The target is the N-terminal domain-containing co-chaperone DjlA protein of a Rhodospirillaceae bacterium, possibly represented here by a single domain. The site is a mostly helical surface, and the binder is a nanobody.

Target sequence: MRQELQELKVEIYQDGSVDADEVKTLRTVLRLYGLGEQEARLLLDINNVLSRHDRHTDFDALLVESITDYVLDDDKVLSQDKLNWLKENVFKDDRIDQNEKNIIAQIDKTAKTMPPGFGDLLRA

Starting nanobody: QVQLQESGGGLVQAGGSLRLSCAASGRDLSDFVIGWFRQAPGTEREFVAAIIWENGRTYYADSVKGRFTISIDKAKNTVYLQMNSLKPEDTAVYYCAAIPIDTSLGGEDYWGQGTQVTVSS

A model of the two together, with the target as the first chain:
């Protein structure tokens, strides 16, 4: 993971919150350097570790947009591998929070093609 | 609307220096990061360097750290890329871009037309 993101992660977890300026920094770094699996996992970790009260609402938008962009290809196709990744990393326990529900809804709205089994996530 | 005009490209020998300029107009840039990207034939466009207009914080690709310096002259609404110790691998079309930091209105990226940098061995 890039040094700039590692430094920001440490600051967020030490303060127990993510504010609007930190969301802008996250967005800037992801736009300049790119968004891969490590970056997607970081955003999911922040969502899981911090309560909704400790997160600026702009973080929620960044998370939903970024995970959607990570799992869809340039043609807006959700592959079987990325569906498996979603099941393993986003929806692996019995309780799914509102951001995770919003991720599935956004993928459903955006994707042109989805593999069998995606519909099970919509019912969660 | 943001208009971006690059200048300063050219032919230079390896080890040489160039300074690129990106003159911006059209609106307040305080909500933007201004950056340089480059694209060589047969490759994808890659990030080079960027600076946040409001606070001056800089970002560099690993391949240019220590050789390139990005800076702002706010009075001239211009961003500079000082390129030192140039290598043939730096040969590319260099594009200036203005990238919105605030997503509340769904802002779009603005791009200049590009300036050619050619580094001969």
């Amino acid at each position: 993971m890039r040094q700039e993101l590692q430094e920001l992660k440490v600051e967020i977890y030490q303060d127990g919150s993510v504010d609007a300026d930190e969301v802008k920094t996250l967005r800037t770094v992801l736009r300049l350097y790119g968004l891969g699996e490590q970056e997607a996992r970081l955003l999911l970790d922040i969502n899981n570790v911090l309560s909704r009260h400790d997160r600026h609402t702009d973080f929620d938008a960044l998370l939903v947009e970024s995970i959607t962009d990570y799992v869809l290809d340039d043609d807006k196709v959700l592959s079987q591998d990325k569906l498996n990744w979603l099941k393993e990393n986003v929806f692996k326990d019995d309780r799914i929070d509102q951001n995770e529900k919003n991720i599935i809804a956004q993928i459903d709205k955006t994707a042109k093609t989805m593999p069998p089994g995606f519909g099970d996530l919509l019912r969660a | 609307q943001v208009q971006l005009q690059e200048s300063g490209g050219g032919l230079v020998q390896a080890g040489g220096s160039l300074r690129l300029s990106c003159a911006a107009s059209g609106r307040d840039l305080s909500d933007f990061v201004i950056g340089w990207f480059r694209q060589a034939p047969g490759t994808e466009r890659e990030f080079v360097a960027a600076i946040i207009w409001e606070n001056g914080r800089t970002y560099y690709a690993d391949s240019v750290k220590g050789r390139f310096t990005i800076s702002i002259d706010k009075a001239k609404n211009t961003v500079y890329l000082q390129m030192n110790s140039l290598k043939p691998e730096d040969t590319a079309v260099y594009y200036c871009a203005a990238i919105p930091i605030d997503t509340s209105l769904g802002g779009e990226d603005y791009w200049g037309q590009g300036t050619q940098v050619t580094v001969s061995s």

Residues are numbered sequentially along each chain, without an antibody numbering scheme. Initially, the binder's CDR2 and nearby framework lie against target Thr28, Val29, Leu32 and Tyr33, while CDR3 meets target Lys24, Arg27 and Arg31. Every swap is made in the binder. All structures and effects come from a predictive model and are computed rather than measured.

## Candidate 1: position 59

Tryptophan replaces Tyr59, a CDR2 residue that rests on target Glu4, Thr28, Val29, Leu32 and Tyr33. Introduced into the binder, it gives a predicted affinity that is severely compromised. The model finds no reliable pose, perhaps because the larger ring does not fit.

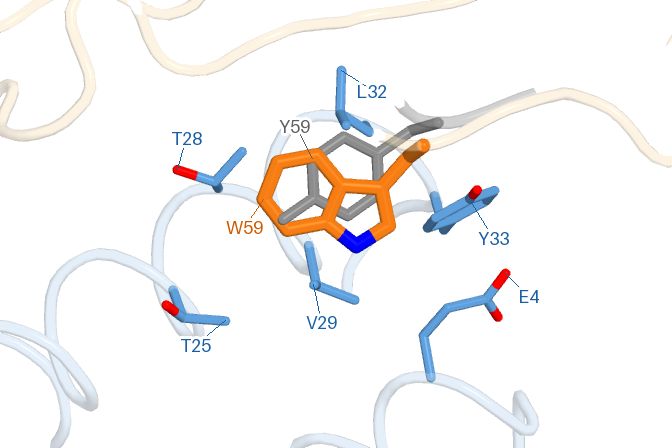
Tryptophan in place of Tyr59 near target Leu32 and Tyr33, with the old side chain gray, the new one orange and target residues blue. Throughout, dashed lines are the polar contacts of just the one model drawn; the description keeps to bonds found in a majority of the models.

## Candidate 2: positions 59 and 103

Lysine replaces Tyr59, and serine replaces CDR3's Thr103, which touches target Arg27. By the model's reckoning, this variant is a far weaker binder than the best design so far. Its placement is uncertain. A charge would plausibly suit tyrosine's largely nonpolar surroundings poorly, but the two swaps cannot be separated.

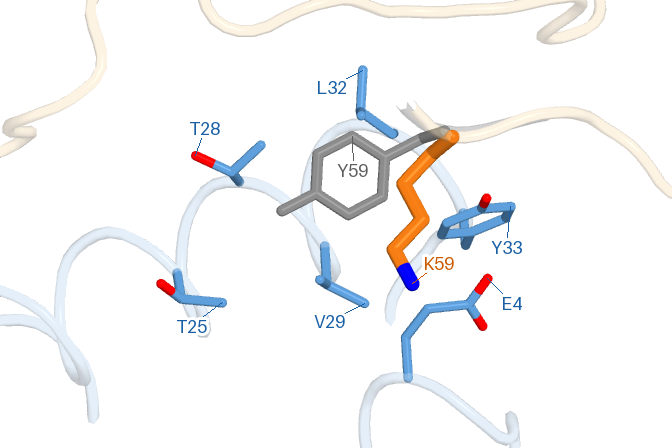
Lysine in place of Tyr59 near target Glu4, Leu32 and Tyr33, with the variant laid onto the earlier pose.

## Candidate 3: position 57

Glutamine replaces Arg57, which grazes target Thr25 from CDR2. The predicted effect on binding is neutral. Gln57 makes no lasting contact. Binder Ile99 gains target Arg31, while Tyr59 and Ile101 lose target Val29 and Lys24, respectively. The arginine apparently contributes little in this pose.

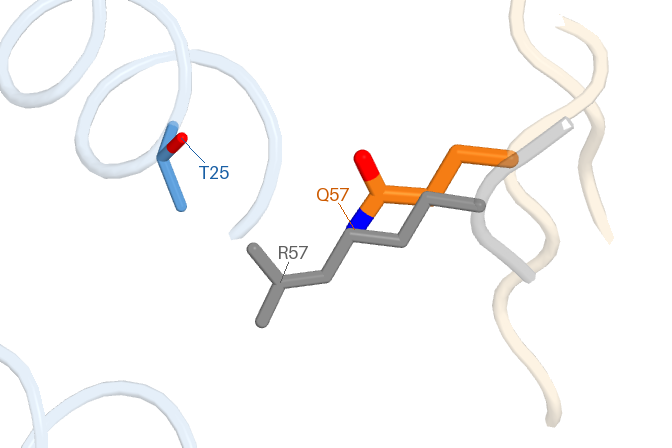
Glutamine in place of Arg57, beside target Thr25.

## Candidate 4: position 101

Threonine replaces CDR3's Ile101, which lies against target Lys24. Following this swap, the binder is expected to bind about as strongly as before. Thr101 still reaches that lysine, so a smaller branched side chain seems sufficient here.

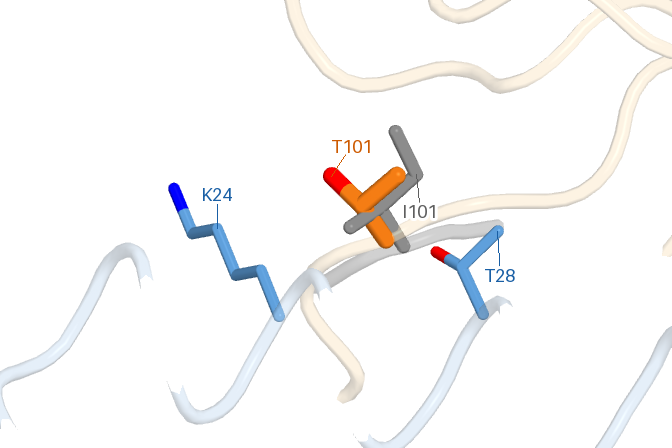
Threonine in place of Ile101, near target Lys24 and Thr28.

## Candidate 5: positions 59 and 101

Valine replaces Tyr59 at the patch around target Leu32, and threonine replaces Ile101 beside target Lys24. According to the prediction, the pair makes the binder far worse at holding the target. No dependable pose emerges. Since Thr101 alone is neutral, valine is the likelier cause: it is nonpolar, but probably too short to cover the patch.

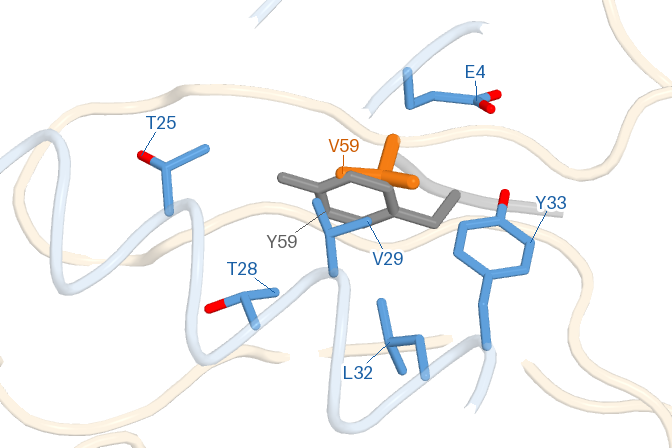
Valine in place of Tyr59, near target Val29, Leu32 and Tyr33.

## Candidate 6: positions 50 and 57

In CDR2, isoleucine replaces Ala50, which touches target Leu32, and threonine replaces Arg57 near target Thr25. Together they give a predicted affinity that is greatly reduced. The model cannot place the binder with confidence. Isoleucine may crowd the leucine, although neither swap is tested alone.

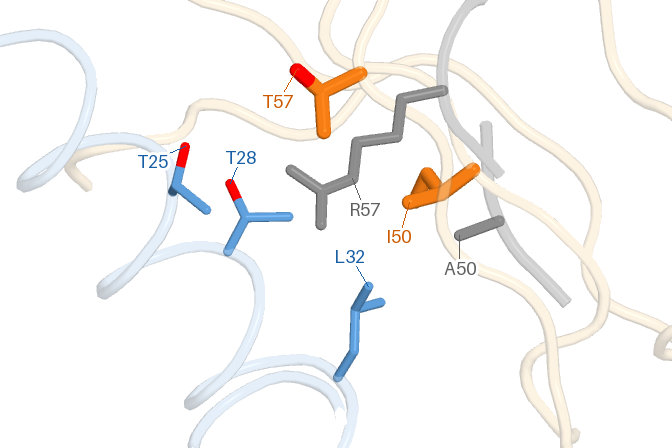
Isoleucine in place of Ala50 and threonine in place of Arg57, near target Thr25, Thr28 and Leu32.

## Candidate 7: position 59

Threonine replaces Tyr59, whose ring spans target Glu4 and the patch around Leu32. By the model's reckoning, this variant is a weaker binder than the best design so far. Thr59 hydrogen-bonds to target Glu4. The backbones of binder Tyr60 and Pro100 gain hydrogen bonds to target Arg2 and Arg31, respectively, and Ile101 meets target Arg27. These gains apparently cannot replace the ring's broad packing.

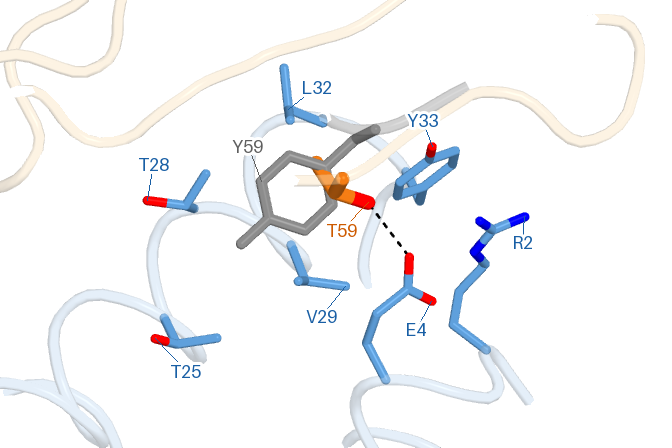
Threonine in place of Tyr59, near target Arg2, Glu4, Leu32 and Tyr33.

## Candidate 8: positions 50 and 101

Glutamate replaces Ala50 against target Leu32, and threonine replaces Ile101 against target Lys24. The predicted effect on binding is a large reduction. No convincing pose remains. With Thr101 tolerated alone, suspicion falls on glutamate, which brings both bulk and charge up to a leucine.

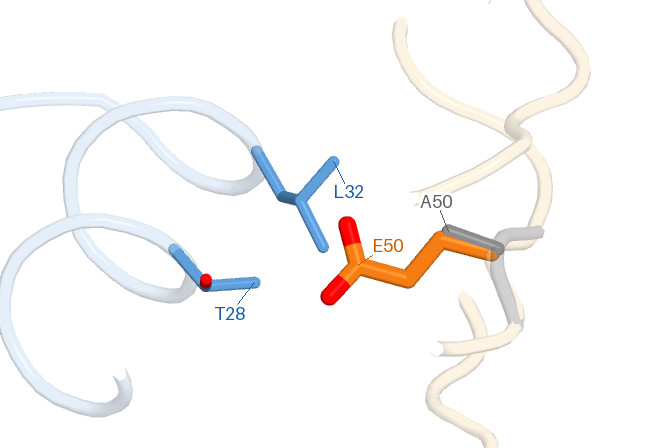
Glutamate in place of Ala50 near target Thr28 and Leu32, with the variant laid onto the earlier pose.

## Candidate 9: position 100

Alanine replaces Pro100, a CDR3 residue with no consistent target contact. Following this swap, modelled binding is about as strong as before. Ala100 brushes target Arg31, and binder Ile99 settles against the same arginine. Proline's rigidity seems dispensable, and the starting design remains the best so far.

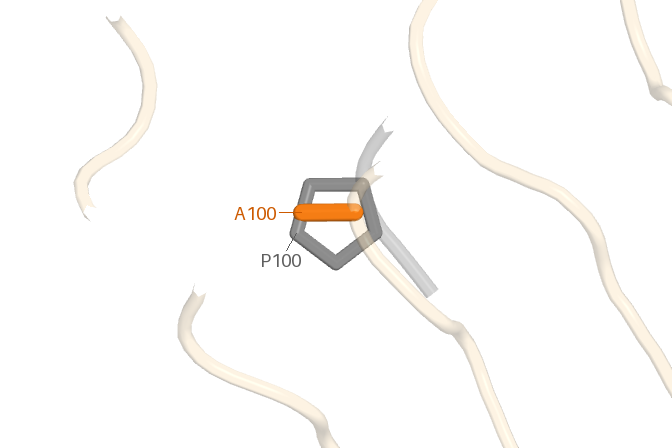
Alanine in place of Pro100, with no target residue close enough to be drawn.

## Candidate 10: positions 101 and 106

Methionine replaces Ile101 beside target Lys24, and histidine replaces Gly106, which makes no regular contact from CDR3. According to the prediction, the pair makes the binder better at holding the target.

Met101 keeps the Lys24 contact and adds a backbone hydrogen bond to target Arg27. His106 packs against and hydrogen-bonds to target Asp69. Binder Leu105 now engages target Arg31 and Leu62, and binder Arg57 forms a salt bridge with target Glu11, though Tyr59 loses target Thr28. The wider footprint may explain the gain, which this candidate cannot assign to either swap. Both are carried forward.

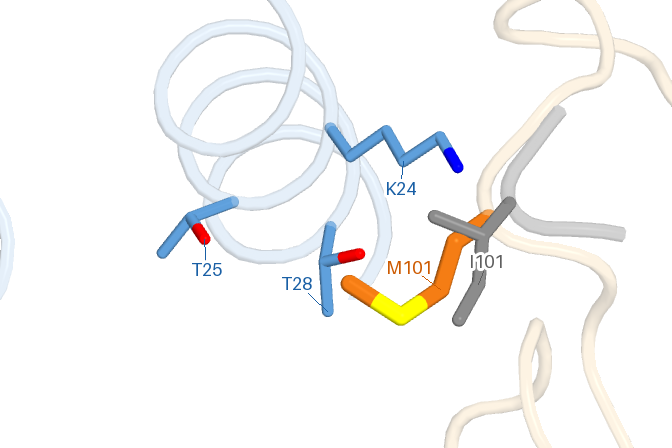
Methionine in place of Ile101, near target Lys24, Thr25 and Thr28.

## Candidate 11: position 57

Lysine replaces Arg57, now paired with target Glu11. The swap gives a predicted affinity that is conserved. Lys57 pairs with target Glu7 instead, and binder His106 adds contacts with target Glu65. One salt bridge seems to substitute for another, and arginine stays.

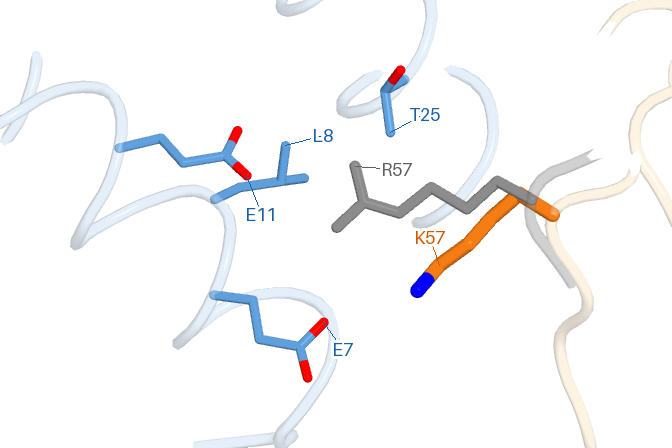
Lysine in place of Arg57, near target Glu7 and Glu11.

## Candidate 12: position 102

Glycine replaces CDR3's Asp102, which lightly touches target Lys24 and Arg27. By the model's reckoning, this variant is about as good a binder as the best design so far. Gly102 makes a backbone hydrogen bond to target Arg27, suggesting that the acidic side chain is not essential. The swap is not kept.

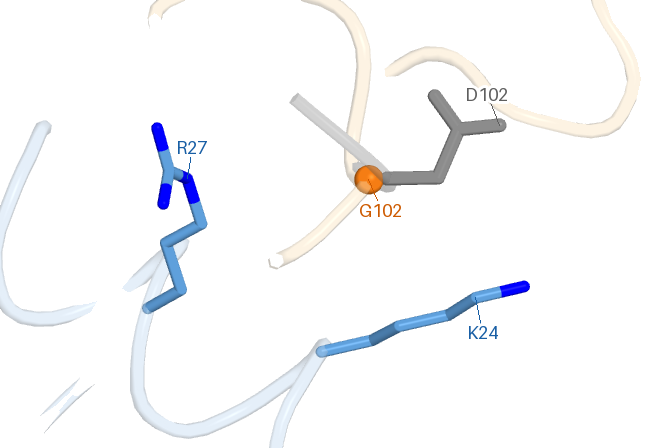
Glycine in place of Asp102, near target Lys24 and Arg27.

## Candidate 13: position 109

Threonine replaces CDR3's Asp109, which forms a salt bridge with target Arg31. The predicted effect on binding is an improvement. Thr109 hydrogen-bonds to the same arginine. The contacts do not explain why giving up the charge pair helps. Threonine is carried forward.

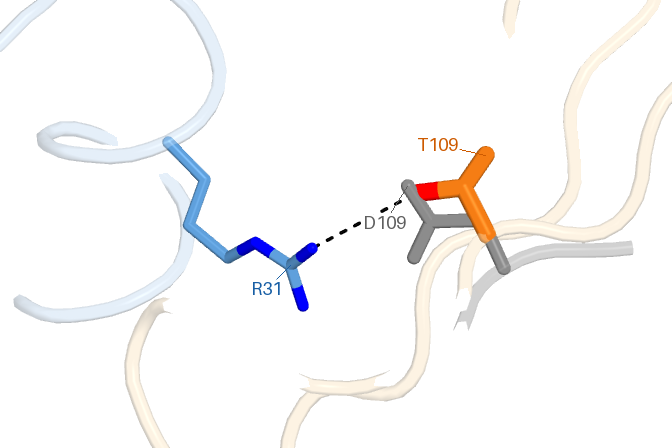
Threonine in place of Asp109, beside target Arg31.

## Candidate 14: positions 33 and 99

Serine replaces CDR1's Val33, which touches target Thr28, and leucine replaces CDR3's Ile99, which touches target Arg31. Following these swaps, expected binding is essentially unchanged. Ser33 only skims Thr28, Leu99 keeps the Arg31 contact, and binder Pro100 gains a backbone hydrogen bond to that arginine. Small losses and gains may cancel. Neither swap is kept.

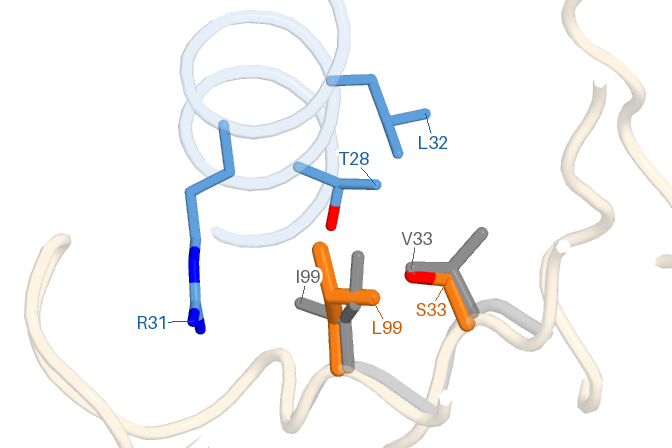
Leucine in place of Ile99 and serine in place of Val33, near target Thr28, Arg31 and Leu32.

## Candidate 15: position 101

Isoleucine returns in place of Met101, which contacts target Lys24 and, through a backbone hydrogen bond, Arg27. According to the prediction, this makes the binder better at holding the target.

Ile101 keeps both contacts and adds target Thr28. Binder Ile52 and Tyr59 also pack against Thr28, and Arg57 against target Thr25, while binder Thr103 and Thr109 lose their hydrogen bonds to target Arg27 and Arg31, respectively. The branched side chain may seat the binder more snugly. Isoleucine is kept, and its success points to His106 as the likelier source of candidate 10's gain.

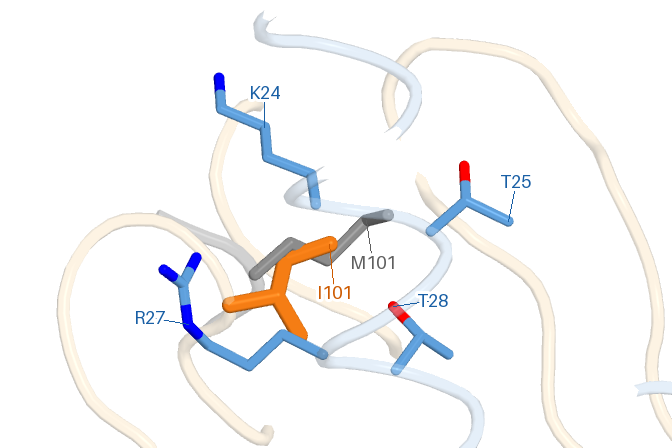
Isoleucine in place of Met101, near target Lys24, Arg27 and Thr28.

## Candidate 16: position 105

Histidine replaces CDR3's Leu105, which packs against target Arg27, Leu30, Leu62, Glu65 and Ser66, with backbone hydrogen bonds to Arg31 and Glu65. The swap gives a predicted affinity that is severely compromised. His105 holds no stable contact, binder Arg57 loses target Glu11 and Thr25, and binder Thr103 meets target Asp58. A polar ring probably cannot occupy the leucine's niche, so the binder shifts.

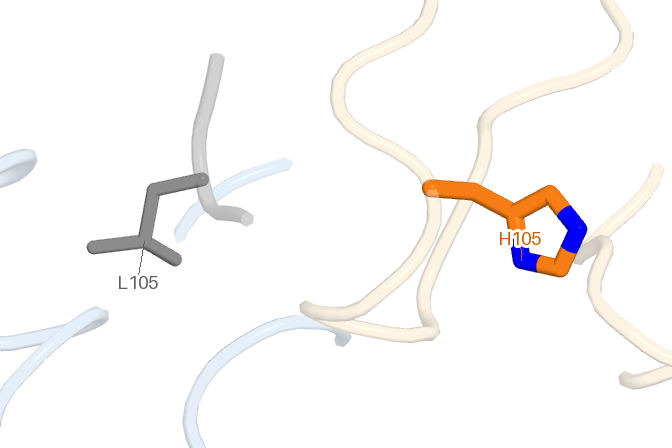
Histidine in place of Leu105, with the old binder laid onto the new pose and no target residue close enough to be drawn.

## What the predictions favor

The best design overall is candidate 15, which differs from the start only by histidine in place of Gly106 and threonine in place of Asp109. Its predicted binding is far stronger than the start's, and its interface is modelled with confidence.

Final nanobody: QVQLQESGGGLVQAGGSLRLSCAASGRDLSDFVIGWFRQAPGTEREFVAAIIWENGRTYYADSVKGRFTISIDKAKNTVYLQMNSLKPEDTAVYYCAAIPIDTSLHGETYWGQGTQVTVSS

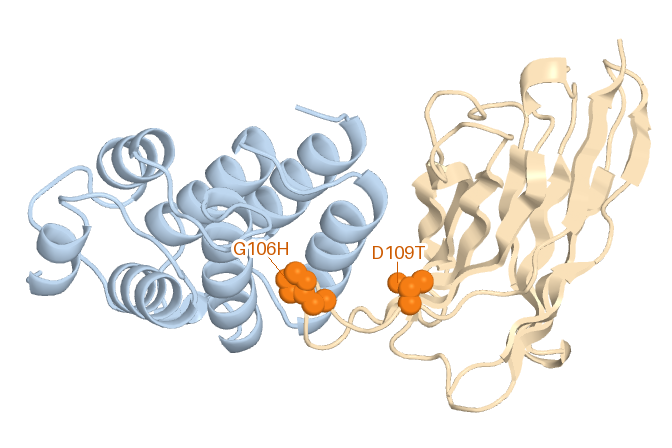
The final complex, with the target pale blue, the binder pale orange and side chains that differ from the start as orange spheres.

The predictions favor two well-packed regions. In one, binder Tyr59 covers target Thr28, Val29, Leu32 and Tyr33, beside binder Phe47 and the small Ala50. In the other, binder Leu105 sits against target Leu30 and Leu62, with His106 offering a hydrogen bond to target Asp69 and the CDR3 backbone bonding to target Arg27 and Arg31. In this arrangement, isoleucine is preferred to methionine at binder position 101, and neutral threonine to aspartate at 109. Binder positions 33, 57, 99, 100 and 102 appear more forgiving. The predictions argue against replacing Tyr59, adding bulk or charge at position 50, or putting a polar ring where Leu105 sits.